# Designing a nanobody against a RidA family protein

The target is a RidA family protein from Actinomycetes: MPEYIISEDLPEPAGPYSHVVRAGSMVWTAGFGPADPATGEIPDGIEAQTEATIDNVERALRAVSLGLGDVVKVTAHLQHLHEHFAPFNEVYARRFTGSRPVRTTVGSDLMNILVELDVVAAAPK

The starting nanobody, numbered sequentially along its chain: QVQLQESGGGLVQAGGSLRLSCAASGRTDSIGTMGWFRQAPGKEREFVAAIGWRRGRTYDADSVKGRFAISRDNAKNTVYLQMNSLKPEDTAVYYCAANRSTGFRLSVDGYDYWGQGTQVTVSS

Here is the predicted structure of the unmutated complex.
């Protein structure tokens, strides 16, 4: 049976979903934006928002004792795809080091944020 | 290595209140999260509420949010479930559960230790 997990380090989900689902060795996260988990504040600009978003993905992965190095797929949603792809990608490259997960990067209409990510990870055998 | 004992169940009229207790003993220093599940006749055991041991954060299932409150007494290694505004649909055996991990596991497979259960019956 899959494990459905709510992280203690993140705000309650804003709807009827889990932060993390684990099925066997595979892990899926919800989509996370850049809001600070304690204050709800959203930093200015795509670079700061990308950092904060990746921090929240990291917090979600900690609920299953995984980190960014365990990620195998990233789905990235950008409010302003053409304008923000390059600066987003610069921050991303600094955070996702080592093995390169597969990635989809698309433009999307986001709720008052510039970037949202979800990931799939694989636990080590 | 962790034993859990529930108490406080019983018969109550709709609209009433009960407080369940779960005392943990044994190697309680290894507990990451404790919570409550319930099982109505003919149904699967379902998540009710959980509390994190380190920060005291709580998470409630939608079906009980605003009516039930989970809490703990660190000194007694005891978790409580305050159940208010009880409905006949809340009738079930209530089980205390614990695991060694952080985070709120919403399914039975996420918990390592279980109590024997306490019956709660809510009459109309």
């Amino acid at each position: 049976m899959p494990e459905y997990i709510i992280s203690e380090d993140l705000p309650e989900p804003a709807g009827p979903y889990s932060h993390v689902v684990r099925a066997g060795s595979m892990v899926w996260t919800a989509g996370f934006g850049p809001a600070d988990p304690a204050t709800g504040e959203i930093p200015d600009g795509i670079e700061a928002q990308t950092e904060a978003t990746i921090d929240n993905v990291e917090r979600a992965l900690r609920a299953v004792s995984l980190g960014l190095g365990d990620v195998v797929k990233v789905t990235a949603h950008l409010q302003h795809l053409h304008e923000h792809f390059a600066p987003f990608n610069e921050v991303y490259a600094r955070r996702f080091t080592g093995s390169r997960p597969v990635r989809t990067t698309v433009g999307s209409d986001l709720m008052n944020i510039l970037v949202e990510l979800d990931v799939v990870a694989a636990a080590p055998k | 290595q962790v034993q859990l004992q529930e108490s406080g169940g019983g018969l109550v009229q709709a609209g009433g209140s009960l407080r369940l207790s779960c005392a943990a003993s044994g190697r309680t220093d290894s507990i990451g999260t404790m919570g409550w599940f319930r099982q109505a006749p003919g149904k699967e055991r379902e998540f009710v509420a959980a509390i994190g041991w380190r920060r005291g954060r709580t998470y409630d299932a939608d079906s009980v949010k605003g009516r039930f409150a989970i809490s703990r007494d660190n000194a007694k290694n005891t978790v409580y479930l305050q159940m208010n505004s009880l409905k006949p649909e809340d009738t079930a055996v209530y089980y205390c559960a614990a695991n060694r991990s952080t985070g709120f596991r919403l399914s039975v497979d996420g918990y390592d230790y279980w109590g024997q259960g306490t019956q709660v019956t809510v009459s109309s």

All structures and binding changes here are computed predictions for each variant, not measurements.

1. What does changing the binder's arginine 54 to histidine do? This CDR2 residue has no stable contact with the target. The substitution is predicted to be neutral. His54 finds no lasting partner either, and the starting design remains the incumbent, the best so far.

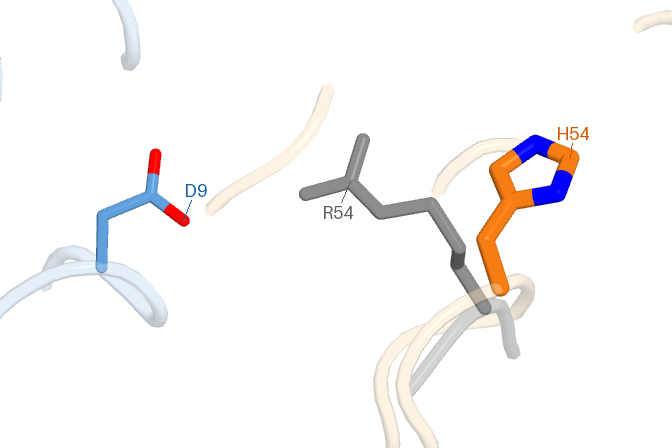
Arginine 54 to histidine, with the old side chain in gray, the new one in orange and target Asp9 in blue. Only one of the repeated predictions is pictured each time, with dashes for its possible hydrogen bonds; the discussion ignores those that don't recur across predictions.

2. What about tyrosine 59 to arginine in CDR2? The tyrosine rests against target Ile6 and Glu12. The mutant scores level with the incumbent and is set aside. Arg59 only grazes target Tyr4 and Ile6, and the nanobody shifts. Its Arg54 and Arg55 gain hydrogen bonds to target Glu8, perhaps offsetting losses that include framework Lys65's salt bridge to target Glu12.

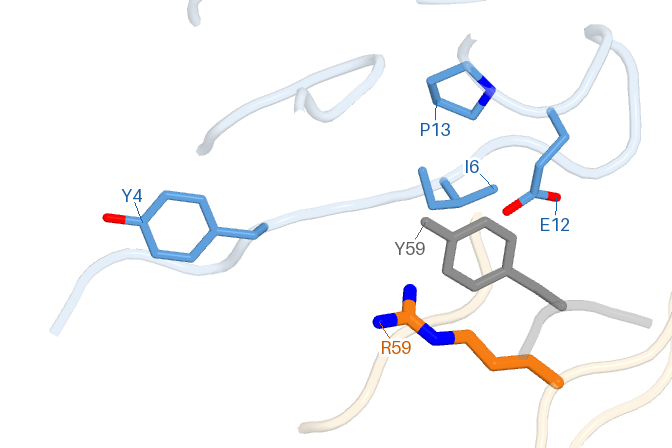
Tyrosine 59 to arginine, with target Tyr4, Ile6, Glu12 and Pro13.

3. How do glycine 52 to asparagine, arginine 54 to glutamine and aspartate 109 to phenylalanine fare together? In CDR2, Gly52 brushes target Glu8 and Arg54 is unengaged, while Asp109 in CDR3 leans on target Met1. Predicted affinity holds steady, so none is kept. Asn52 hydrogen-bonds to Glu8, Gln54 stays unengaged and Phe109 still meets Met1: added contact need not improve a design.

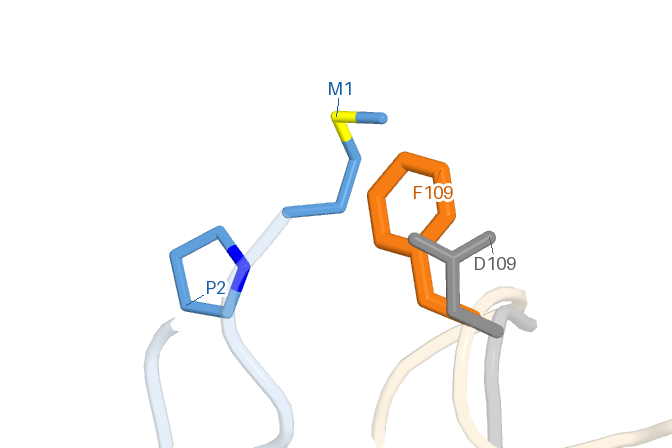
Aspartate 109 to phenylalanine, with target Met1 and Pro2.

4. What happens on changing serine 107 to asparagine? This CDR3 serine hydrogen-bonds to the backbone of target Pro2. Predicted affinity rises, and the mutant becomes the incumbent. Asn107 bonds to the backbone of both Pro2 and Tyr4 and lies against Tyr4, while binder Arg105 gains a salt bridge to target Glu3. The longer side chain, whose amide can donate and accept hydrogen bonds, probably fits this exposed backbone better.

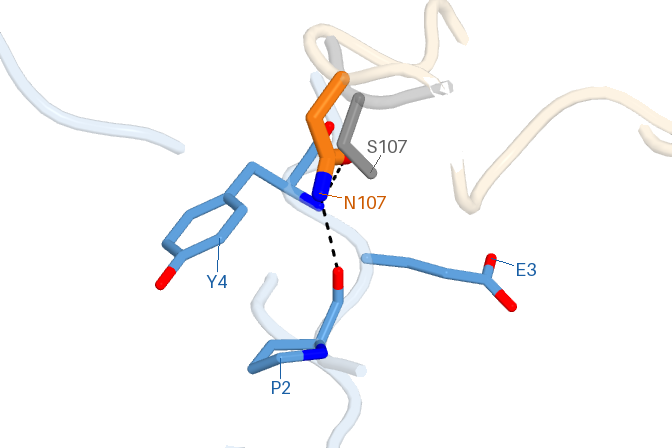
Serine 107 to asparagine, with target Pro2, Glu3 and Tyr4.

5. What comes of aspartate 109 to glycine? The aspartate sits against target Met1. The change is predicted to be neutral and is not adopted. Gly109 skims Met1 and Glu3, while binder Val108 now packs against Met1, which may make the aspartate dispensable.

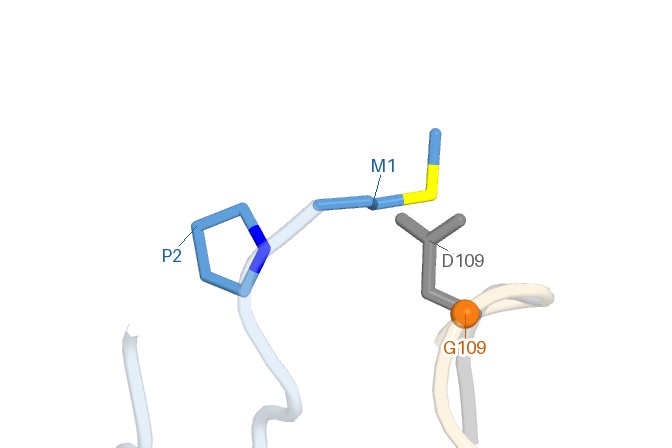
Aspartate 109 to glycine, with target Met1 and Pro2.

6. And serine 101 to glutamate, in CDR3? The serine has no persistent target partner. This mutant scores above the incumbent and replaces it. Glu101 forms a salt bridge with target Arg22, hydrogen-bonds to Ser65 and rests on Val64, while binder Thr102 settles against target Glu8. The extra reach and negative charge seem to outweigh like charges coming close: Glu101 near target Glu3, and binder Arg105 near target Arg22.

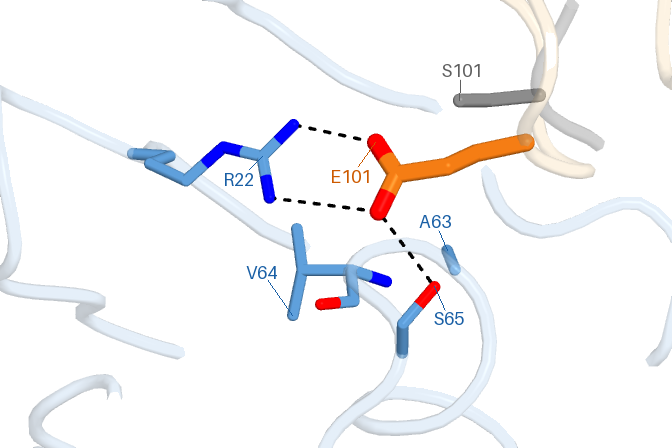
Serine 101 to glutamate, with target Arg22, Ala63, Val64 and Ser65.

7. What is the effect of glycine 110 to tyrosine? This CDR3 glycine lightly touches target Glu3. Predicted affinity falls sharply, and the incumbent stays. The mutant cannot be placed reliably on the target, so contacts offer no explanation. The ring may be too bulky, or the loop may need glycine's flexibility.

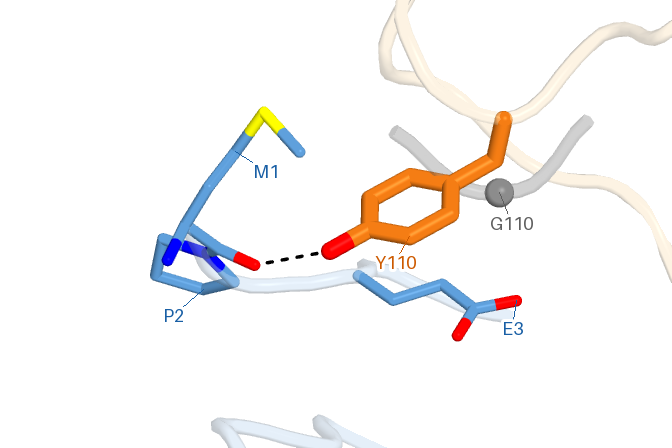
Glycine 110 to tyrosine, with target Met1, Pro2 and Glu3.

8. What if we return asparagine 107 to serine? The asparagine bonds to the backbone of target Pro2 and Tyr4. The reversion is predicted to be strongly deleterious, so Asn107 stays. Ser107 merely brushes Pro2, Glu3 and Tyr4, and binder Thr102 loses its packing against target Glu8. Serine held Pro2 in the starting design, so the loop may depend more on asparagine now that Glu101 is present.

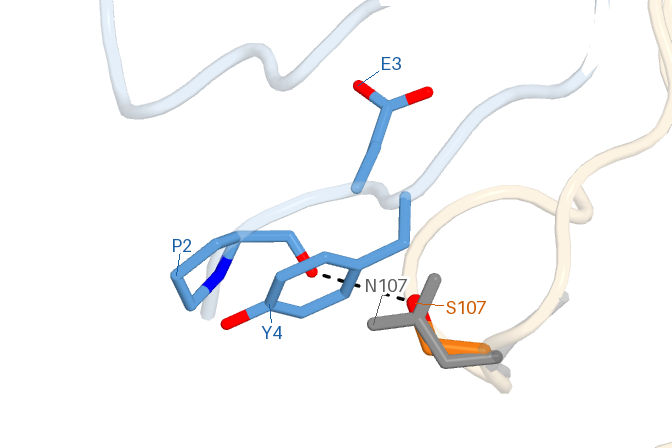
Asparagine 107 to serine, with target Pro2, Glu3 and Tyr4.

9. Does arginine 57 to serine make a difference? This CDR2 arginine hydrogen-bonds to the backbone of target Glu8. Predicted affinity is essentially unchanged, as is the incumbent. Ser57 makes its own hydrogen bond to Glu8, though binder Thr102 loses its packing there. A long, positive side chain appears optional at this position.

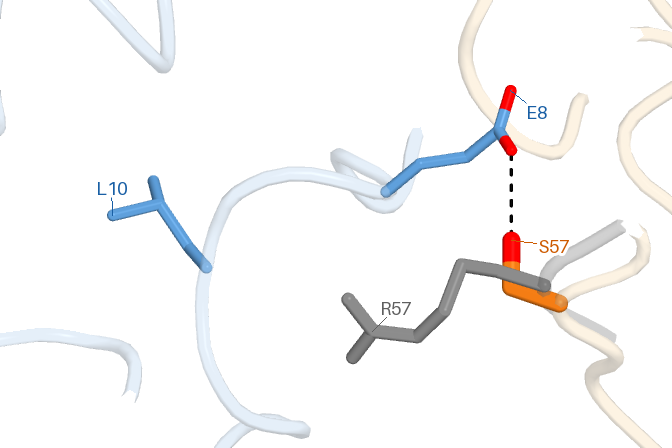
Arginine 57 to serine, with target Glu8 and Leu10.

10. What follows from phenylalanine 104 to aspartate, leucine 106 to valine and aspartate 109 to alanine, all in CDR3? Phe104 and Leu106 pair backbone to backbone with target Ile6 and Tyr4, respectively. Both pack against Ile6, with Phe104 also covering Glu8 and Leu106 covering Tyr4, while Asp109 touches Met1. The mutant scores far below the incumbent and is dropped. No dependable complex emerges. Replacing an aromatic ring with an acid beside Ile6 and Glu8 is a plausible cause, but is not tested alone.

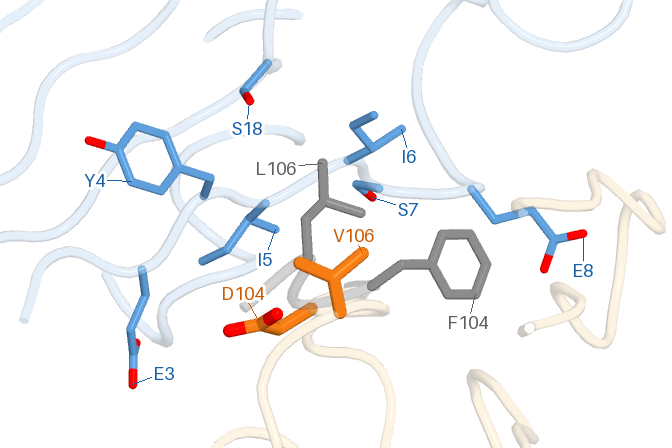
Phenylalanine 104 to aspartate and leucine 106 to valine, with target residues including Tyr4, Ile6 and Glu8.

11. How about arginine 55 to lysine, arginine 57 to valine and leucine 106 to threonine? In CDR2, Arg55 forms a salt bridge with target Asp9 and Arg57 bonds to the Glu8 backbone. Leu106 pairs with the Tyr4 backbone and packs against Tyr4 and Ile6. The combination is predicted to be beneficial, and all three enter the incumbent. Lys55 keeps the salt bridge and Val57 nestles against Glu8. Thr106 preserves the backbone pairing, and its hydroxyl adds a hydrogen bond to the Tyr4 backbone. That bond may help, but the credit belongs to the set.

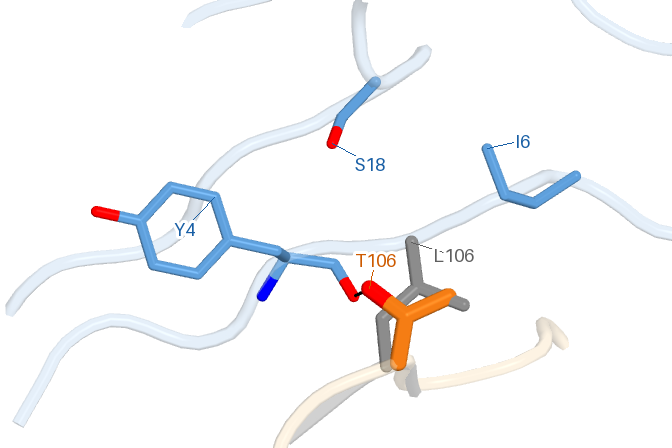
Leucine 106 to threonine, with target Tyr4, Ile6 and Ser18.

12. What do tyrosine 59 to tryptophan, glutamate 101 to tryptophan and asparagine 107 to tyrosine do together? Tyr59 lies on target Ile6 and Glu12, Glu101 engages Arg22, Val64 and Ser65, and Asn107 holds Pro2 and Tyr4. Predicted affinity falls steeply, and the incumbent stands. The binding arrangement becomes uncertain. Large rings displace two polar residues that each helped earlier, a likely cost that cannot be separated from Trp59's effect.

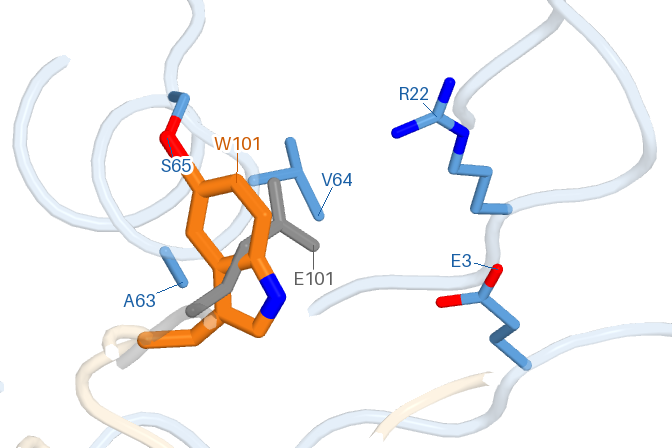
Glutamate 101 to tryptophan, with target Glu3, Arg22, Ala63, Val64 and Ser65.

13. What of glycine 52 to aspartate, glutamate 101 to leucine and glycine 103 to threonine? Gly52 grazes target Glu8, Glu101 pairs with Arg22, and Gly103 in CDR3 skims Ile5, Ile6, Glu8 and Ala63. The trio is predicted to be highly deleterious and is discarded. With no trustworthy complex, the cause is open: Asp52 could repel Glu8, Leu101 cannot form a salt bridge, and Thr103 may crowd the target.

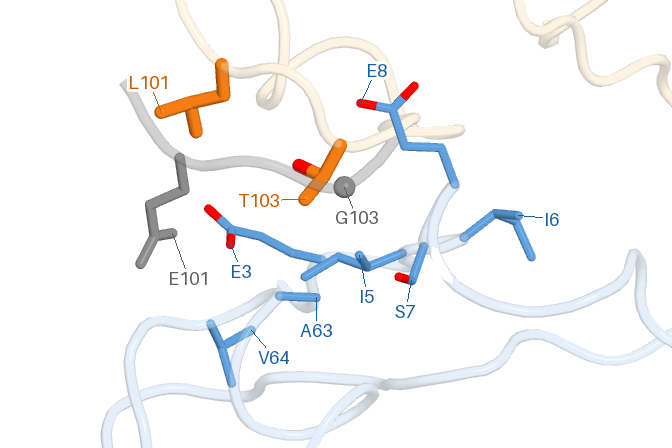
Glycine 103 to threonine and glutamate 101 to leucine, with target residues including Ile5, Ile6, Glu8, Ala63 and Val64.

14. How does threonine 102 to lysine play out? This CDR3 threonine rests against target Glu8. The mutant scores below the incumbent and is not kept. Lys102 gains a salt bridge to target Asp9, but the Glu8 packing goes, as does binder Glu101's contact with target Val64. A close fit may be worth more here than another charge partner for Asp9, which binder Lys55 already engages.

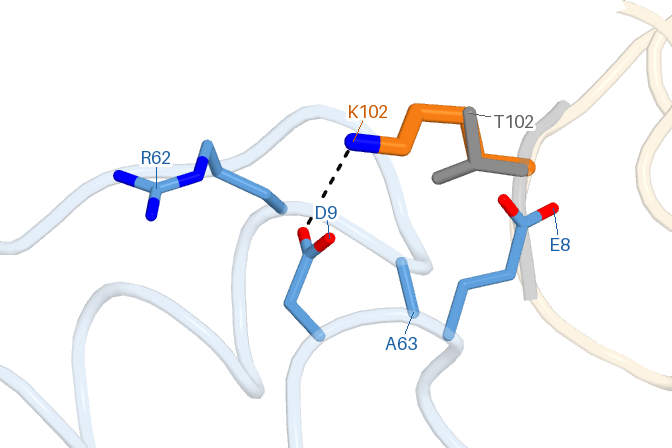
Threonine 102 to lysine, with target Glu8, Asp9, Arg62 and Ala63.

15. What results from tyrosine 59 to tryptophan, threonine 102 to valine and glycine 103 to aspartate? Tyr59 contacts target Ile6 and Glu12, Thr102 meets Glu8, and Gly103 lies lightly against Ile5, Ile6, Glu8 and Ala63. Predicted affinity falls a long way, leaving the incumbent in place. No convincing binding mode is found. Asp103 would add bulk and negative charge near Glu8, though either of the other substitutions could contribute.

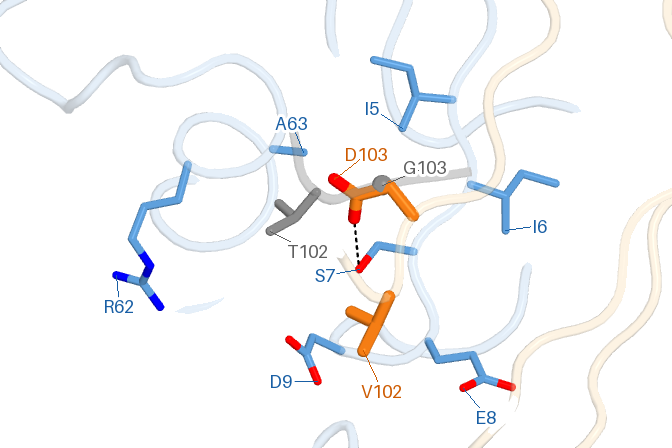
Glycine 103 to aspartate and threonine 102 to valine, with target residues including Ile5, Ile6, Glu8 and Ala63.

16. What does glycine 103 to tyrosine do on its own? The glycine just touches target Ile5, Ile6, Glu8 and Ala63. The substitution is predicted to be severely deleterious and is rejected. Again the complex cannot be modelled with confidence. Together with the threonine and aspartate mutants, this suggests that position 103 has little room for a side chain, or needs a backbone shape that favors glycine.

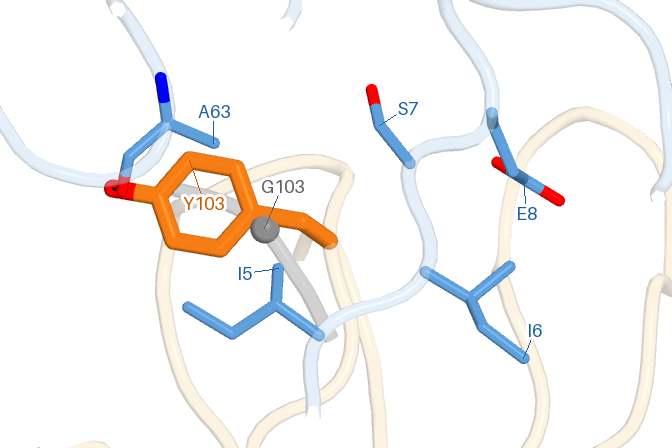
Glycine 103 to tyrosine, with target Ile5, Ile6, Ser7, Glu8 and Ala63.

The best design is mutant 11, which differs from the start by Lys55, Val57, Glu101, Thr106 and Asn107. It scores far above the starting nanobody, and its interface is predicted with confidence.

Its sequence is: QVQLQESGGGLVQAGGSLRLSCAASGRTDSIGTMGWFRQAPGKEREFVAAIGWRKGVTYDADSVKGRFAISRDNAKNTVYLQMNSLKPEDTAVYYCAANRETGFRTNVDGYDYWGQGTQVTVSS

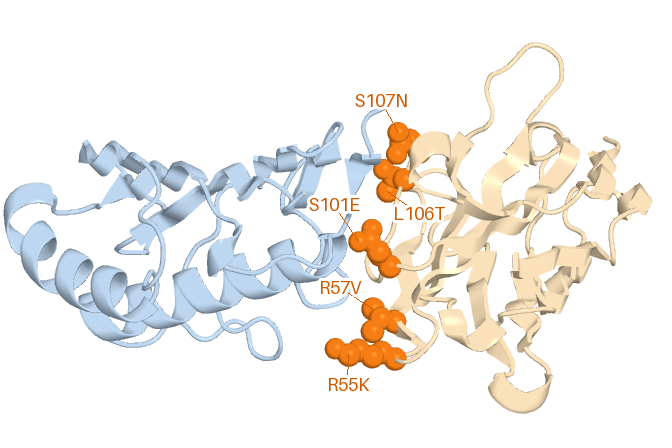
The whole final complex, with the target in pale blue, the binder in pale orange and the side chains that differ from the start as orange spheres.

So what does this target want? The predictions favor a CDR3 that runs along its N-terminal strand, with binder positions 104 and 106 pairing with the backbone of target Ile6 and Tyr4. The best design uses an aromatic ring at 104, a small hydroxyl-bearing threonine at 106, and Arg105 to reach target Glu3 and Ala63. The clearest individual preferences are an amide at 107, for the backbone of target Pro2 and Tyr4, and a long acidic side chain at 101, for target Arg22 and Ser65.

Around the target's acidic loop, the favored design places binder Lys55 and Lys65 opposite Asp9 and Glu12, packs Val57 and Thr102 against Glu8, and lays Tyr59 on Ile6 and Glu12. Binder positions 54, 57 and 109 appear tolerant. The predictions argue against bulk at the binder's Gly103 and Gly110, lysine at 102 and a return to serine at 107, and they suggest caution in giving up Phe104's ring or Glu101's charge.